Student: A loop cysteine lies in the site on our target, arsenate reductase from Moraxella atlantae.

The target sequence is MAAYQVYGIKNCTTVKNALAQLDASGANYEFTDFKKAGVDENLLRDWIAQAGLAKILNKNSLTWRRLSHDEQASADTLDGAVALMTAKPNLIKRPILQYTDGLIVGFDKAAYQQLV

The starting minibinder is SIMSNREQMKFVDDMIDENEAEVDDNDEQKKELEKAGKPGNKKIIKKLERKIKFLLIIIVMLIKILKILEKMA

Predicted complex (target, then binder):
Amino acid sequence: MAAYQVYGIKNCTTVKNALAQLDASGANYEFTDFKKAGVDENLLRDWIAQAGLAKILNKNSLTWRRLSHDEQASADTLDGAVALMTAKPNLIKRPILQYTDGLIVGFDKAAYQQLV
Amino acid sequence: SIMSNREQMKFVDDMIDENEAEVDDNDEQKKELEKAGKPGNKKIIKKLERKIKFLLIIIVMLIKILKILEKMA
């Protein structure tokens, strides 16, 4: 059982950099690729409860910009936002690092350096 | 192996997703460097802009391929 659970899209630069930093520090982690494993809806809801929808839902992504107005409006509810992110994992801010004492959303190099 | 039309469409759609994610990553890095405002970052920012332009061209080509596959279905 790994101390750190990391989620994202494996083939993107930010996730690769985050994993490389964990490797360099000798951290014990397990990585889950949204595109291969899918998105666990209950886990997504838990992340939103911990960090807030505004941090989890990436409205700066190309995927968000391509959504219709009605699709974007559906994210005004928790159920709608979860449905969108489950269907389109690019909408989820990446990487997500989950551990016993917290959650790190996005690659925050300073926060990763404080993990031991 | 020989892929069905549906499998080909999923493969192309996954490639679009992966390239869009890379655009997002490079755009985020560019914005952070622009926010820092250091003159030495100018060359790095231009390199990121060129990479983003290239990725967007690939995405456009992949979308055209996806549309062709949709018409064949």

How do they meet?

Tutor: Every structure and binding effect here is computed, not measured. The binder's first helix lays Asp25 against that cysteine, Cys12, and offers acidic side chains to target Lys35, Arg66, Lys93 and Arg94. Each variant modifies the parent sequence, the best binder so far.

Student: What comes of Ile59 to Val with Val60 to Lys?

Tutor: The score is about level, so the parent sequence stays. On the second helix, Ile59 only grazes target Leu62 and Arg66, and neither replacement makes a lasting contact.

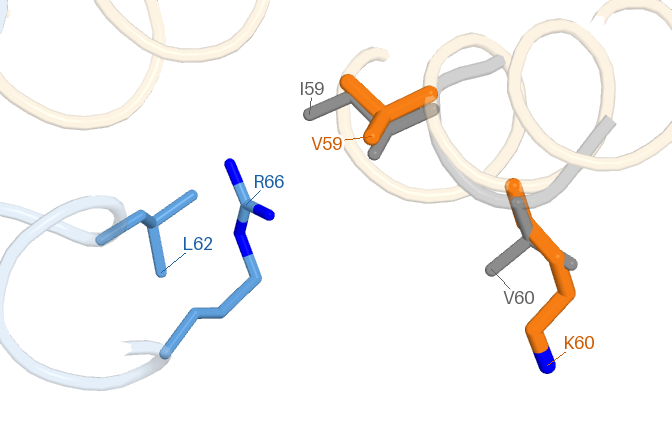
Ile59 to Val and Val60 to Lys are shown with target Leu62 and Arg66, old side chains in gray, new in orange and target residues in blue. Dashes in these pictures mark polar contacts in a single prediction; the discussion ignores those that don't recur across predictions.

Student: And Glu28 to Gln with Lys51 to His?

Tutor: That variant is inferior by the score. Neutral Gln28 loses the salt bridge to target Lys93, His51 no longer brushes target Thr13, and binder Asp25 loses a hydrogen bond to target Thr14. Nothing appears to compensate.

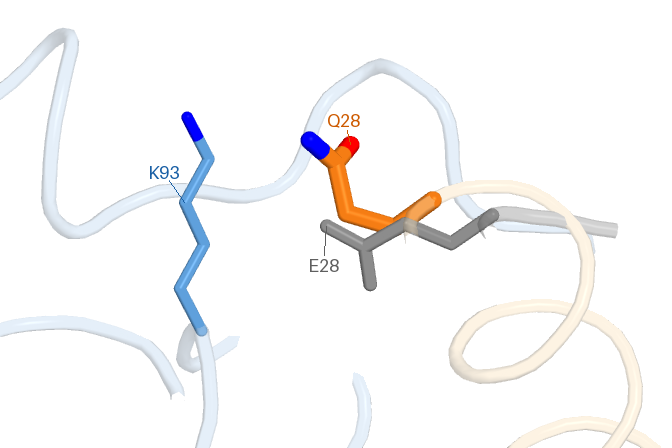
Glu28 to Gln is shown with target Lys93.

Student: What about Glu22 to Gln with Glu28 to Leu?

Tutor: The pair is computed to be favorable and is carried forward. Gln22 hydrogen-bonds to the backbone of target Asn11 instead of Thr13. Leu28 also gives up the Lys93 bridge but rests against target Thr14, perhaps repaying the loss. Elsewhere, salt bridges shift from target Lys35 to Lys88.

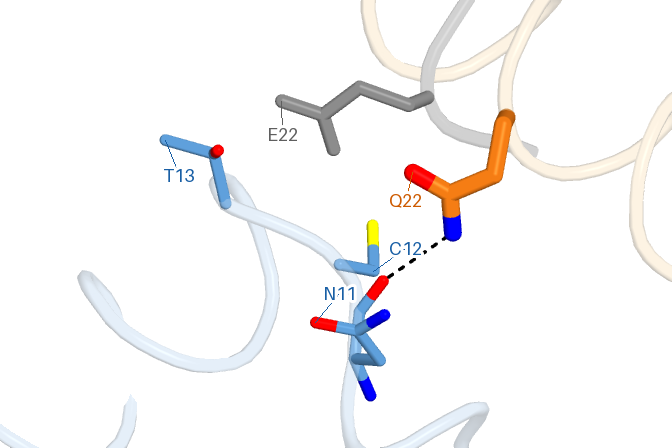
Glu22 to Gln appears with target Asn11, Cys12 and Thr13.

Student: Asp24 to Glu with Gln29 to Phe?

Tutor: By the score, this is inferior. The longer Glu24 exchanges target Leu62 and Asn90 for Asn58 and Arg94, while Phe29 still touches target Thr13 but loses the hydrogen bond. Either could be responsible.

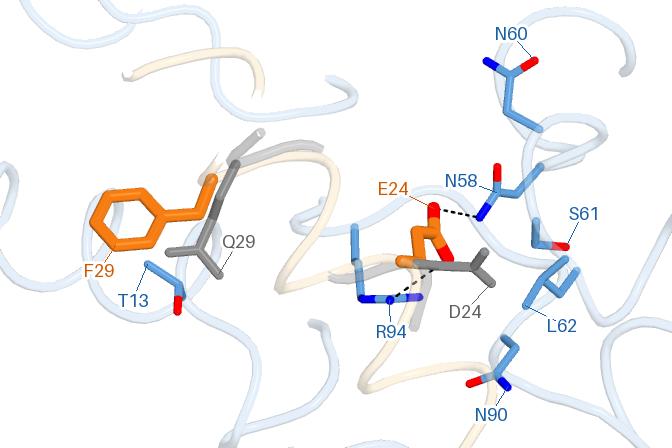
Asp24 to Glu and Gln29 to Phe appear with target Thr13, Asn58, Leu62, Asn90 and Arg94.

Student: How do Ile16 to Leu and Glu18 to Met fare?

Tutor: They are computed to be unfavorable. Leu16 settles against target Arg66, but binder Glu20 loses its packing there. Met18 gives up faint contacts with target Asn11 and Lys35, polar neighbors that may suit an acid better.

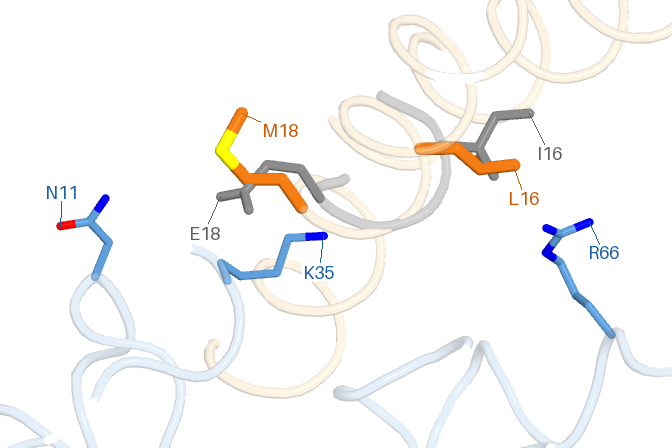
Ile16 to Leu and Glu18 to Met appear with target Asn11, Lys35 and Arg66.

Student: And Glu18 to Asp with Ala21 to Val?

Tutor: Superior by the score, this becomes the parent sequence. The shorter Asp18 forms a salt bridge with target Lys35. Val21 loses a backbone hydrogen bond to target Arg94 but keeps Asn90 and adds hydrophobic contact with Ile9. Both replacements plausibly help.

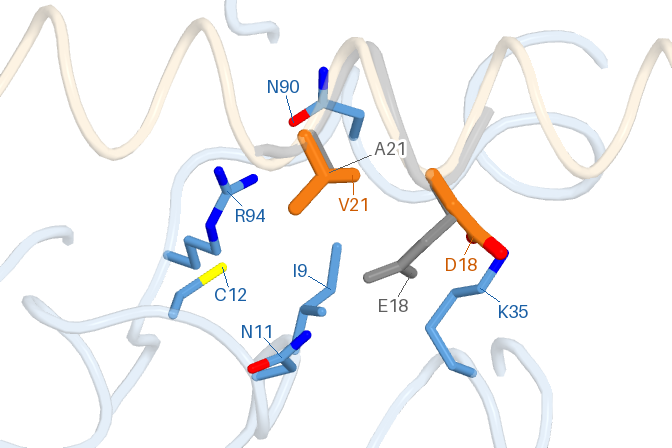
Glu18 to Asp and Ala21 to Val appear with target Ile9, Lys35, Asn90 and Arg94.

Student: What of Ile16 to Gln, Asp25 to Phe and Gln29 to Phe?

Tutor: The variant is far inferior by the score, with no reliable placement on the target. Asp25 and Gln29 had hydrogen-bonded to target Thr13, which phenyl rings cannot reproduce, though that explanation is only an inference.

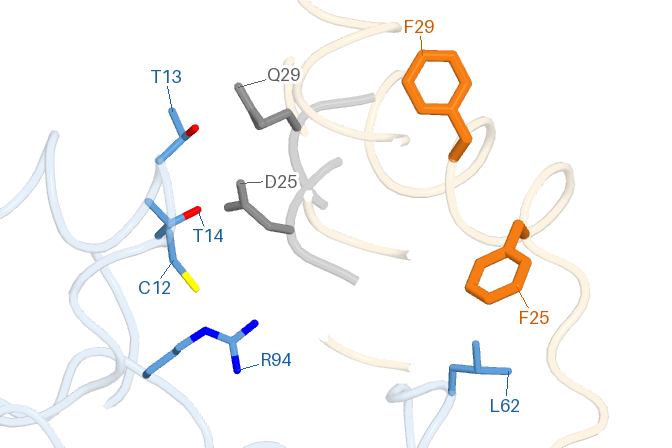
Asp25 to Phe and Gln29 to Phe are overlaid on the parent's pose with target Cys12, Thr13 and Thr14.

Student: Asp17 to Ser, Asp25 to Asn and Lys42 to Pro?

Tutor: Together they are computed to be unfavorable. Ser17 swaps a salt bridge with target Lys88 for a hydrogen bond to Lys35. Asn25 still holds the cysteine loop, but without the charge that suits backbone NH groups. Pro42, away from the target, might disturb its helix.

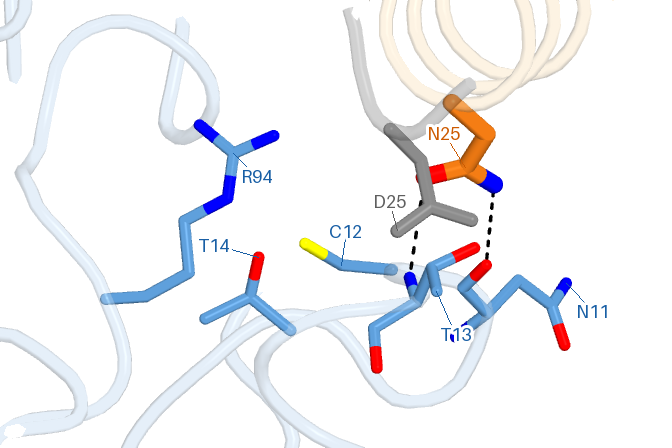
Asp25 to Asn is shown with target Asn11, Cys12, Thr13 and Thr14.

Student: How about Asp13 to Lys, Gln29 to Thr and Ile63 to Val?

Tutor: This set is superior by the score, and all three are kept. The contacts don't explain why: Lys13 loses the bridge to target Lys88, while Thr29 and Val63 only skim target Thr13 and Arg66, respectively.

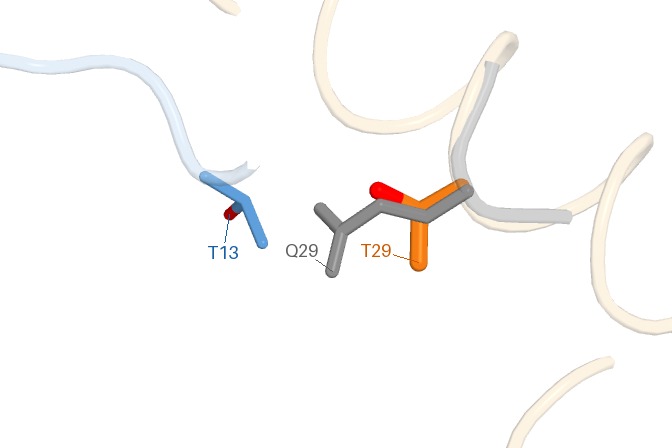
Gln29 to Thr is shown with target Thr13.

Student: And Lys13 to Ser, Asp17 to Ser and Asp25 to Asn?

Tutor: The result is inferior by the score. Binder position 13 has no stable partner either way. Ser17 hydrogen-bonds to target Lys35 and Asn90, and Asn25 to target Asn11 and Thr13, but these neutral contacts seem a poor exchange for two charges.

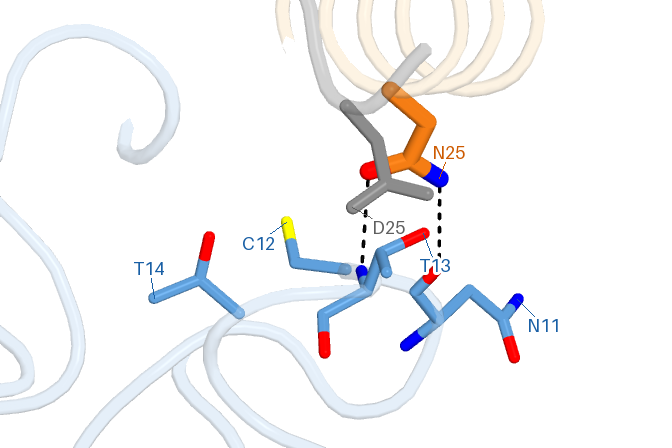
Asp25 to Asn appears with target Asn11 through Thr14.

Student: What about Asp17 to Ser with Asn41 to Ser?

Tutor: It is computed to be unfavorable. Position 41 is off the interface, so Ser17 is the likelier cause. Despite its new hydrogen bonds, the bridge to target Lys88 disappears, and binder Val21 and Asp24 lose contacts with target Asn90.

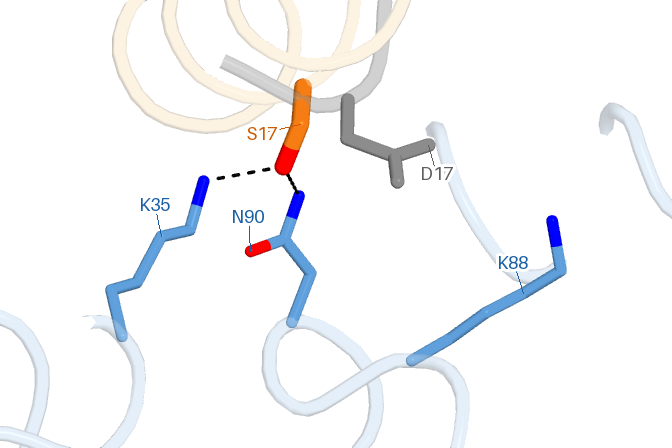
Asp17 to Ser appears with target Lys35, Lys88 and Asn90.

Student: Glu20 to His with Leu56 to Tyr?

Tutor: That is computed to be strongly unfavorable, and its pose is uncertain. Glu20 had engaged target Leu62, Thr63 and Arg66, and histidine cannot supply its negative charge. Leu56 had only brushed Leu62, but a bulkier tyrosine might also interfere.

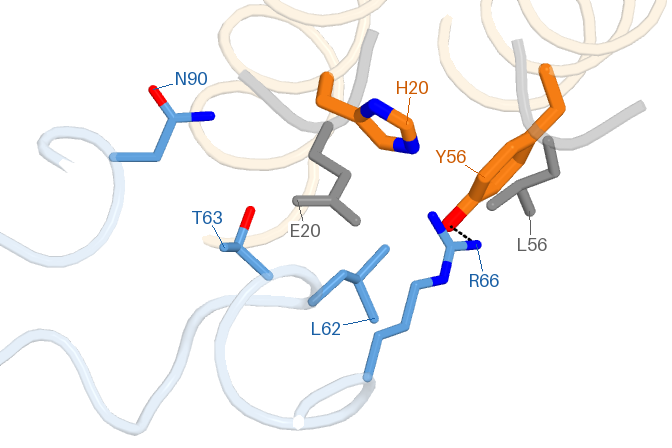
Glu20 to His and Leu56 to Tyr appear with target Leu62, Thr63 and Arg66.

Student: What follows from Asp24 to Glu and Thr29 to Ser?

Tutor: By the score, the variant is far inferior. Glu24 again leaves target Leu62 and Asn90 for Asn58 and Arg94, and binder Asp17 switches from target Lys88 to Lys35. Ser29 loses only a faint contact, so the acid's extra length probably matters more.

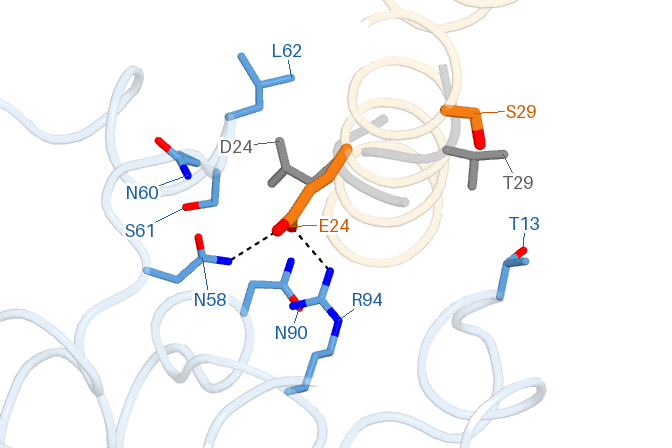
Asp24 to Glu and Thr29 to Ser appear with target Thr13, Asn58, Leu62, Asn90 and Arg94.

Student: Asp25 to Asn, Asn26 to Ala and Gly40 to Glu?

Tutor: These are computed to be highly unfavorable. Asn25 stays against target Cys12 but hydrogen-bonds to Arg94 instead of Thr13, possibly loosening its hold on the loop. Positions 26 and 40 make no lasting contact, though they could affect the binder's fold.

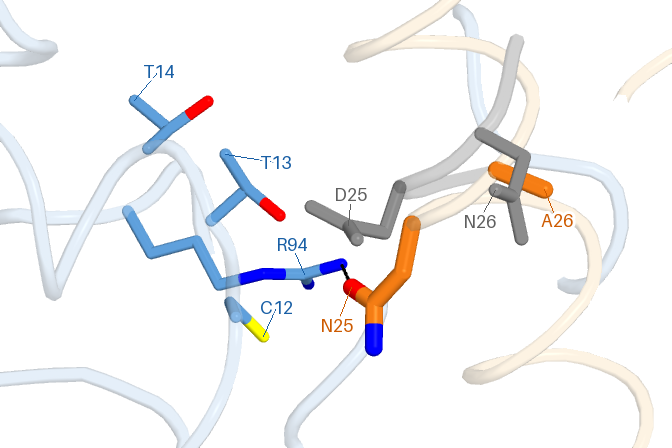
Asp25 to Asn and Asn26 to Ala appear with target Cys12, Thr13 and Arg94.

Student: And Ile16 to Gln with Gln22 to Tyr?

Tutor: Far inferior by the score, this yields no dependable pose. Tyrosine may be too large where Gln22 meets the backbone of target Asn11. However, both variants containing Gln16 lack a clear placement, so it is also suspect, although Ile16 merely grazes target Arg66.

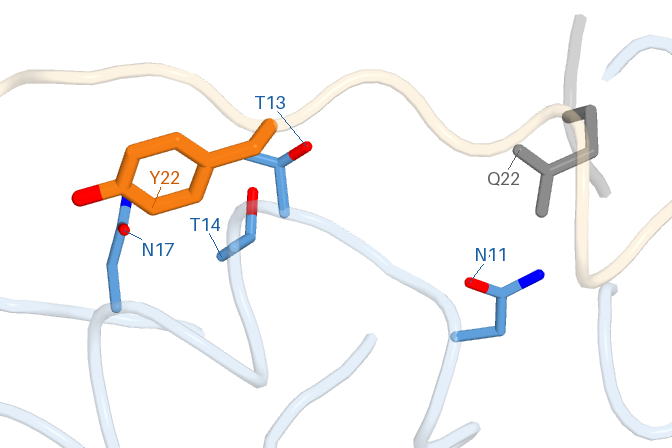
Gln22 to Tyr is overlaid on the parent's pose with target Asn11, Thr13, Thr14 and Asn17.

Student: How do Asp17 to Ser, Asp25 to Asn and Val63 to Asp fare?

Tutor: They are roughly neutral by the score, and the parent sequence stands. Ser17 and Asn25 again offer uncharged hydrogen bonds, while Asp63 turns a glancing contact with target Arg66 into a salt bridge. That may offset the two lost acids.

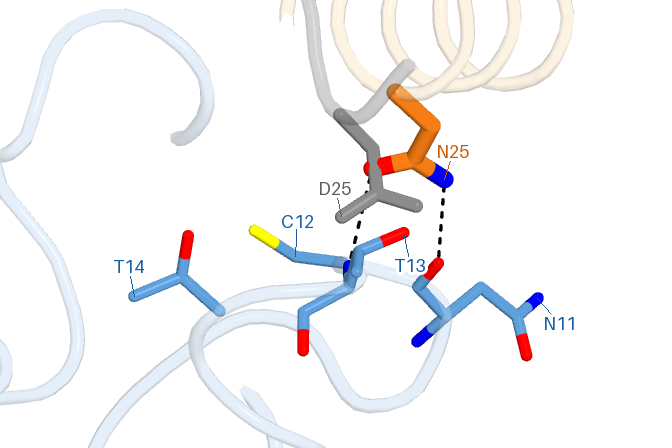
Asp25 to Asn is drawn with target Asn11 through Thr14.

Student: What about Ile16 to Leu, Val21 to Leu and Val63 to Ala?

Tutor: The combination is computed to be very unfavorable and cannot be placed with confidence. Leucine may overfill the space Val21 occupies against target Ile9 and Asn90, but the two replacements near target Arg66 could contribute.

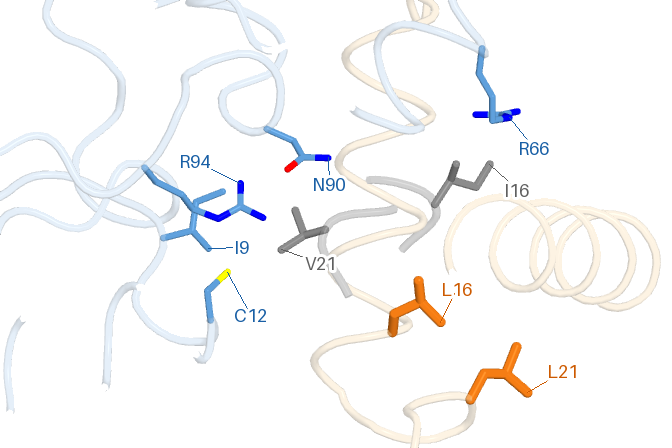
Val21 to Leu and Ile16 to Leu are overlaid on the parent's pose with target Ile9, Arg66 and Asn90.

Student: Which design is best overall?

Tutor: The one carrying Lys13, Asp18, Val21, Gln22, Leu28, Thr29 and Val63. It is far superior to the start by the score, with a confidently predicted interface.

Its sequence is SIMSNREQMKFVKDMIDDNEVQVDDNDLTKKELEKAGKPGNKKIIKKLERKIKFLLIIIVMLVKILKILEKMA

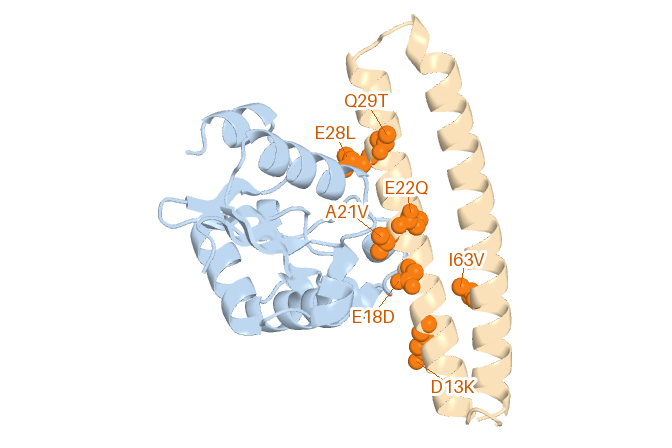
The final complex shows the target in pale blue and the binder in pale orange, with side chains that differ from the start as orange spheres.

Student: So what does this target want from a binder?

Tutor: The predictions favor an acidic helix, with Asp17, Asp18 and Glu20 pairing with target Lys88, Lys35 and Arg66, respectively. Short acids suit the target's backbone, Asp24 at Leu62 and Asp25 at Thr13, while Gln22 reaches it at Asn11. Modest hydrophobic side chains complete the face: Val21 against target Ile9, Val23 against Leu62 and Leu28 against Thr14.

The predictions argue against lengthening Asp24, removing the charge at binder positions 17, 20 or 25 without compensation, and adding bulk beyond Val21, Gln22 or Asp25. Because replacements always come in groups, each single-position preference remains an inference.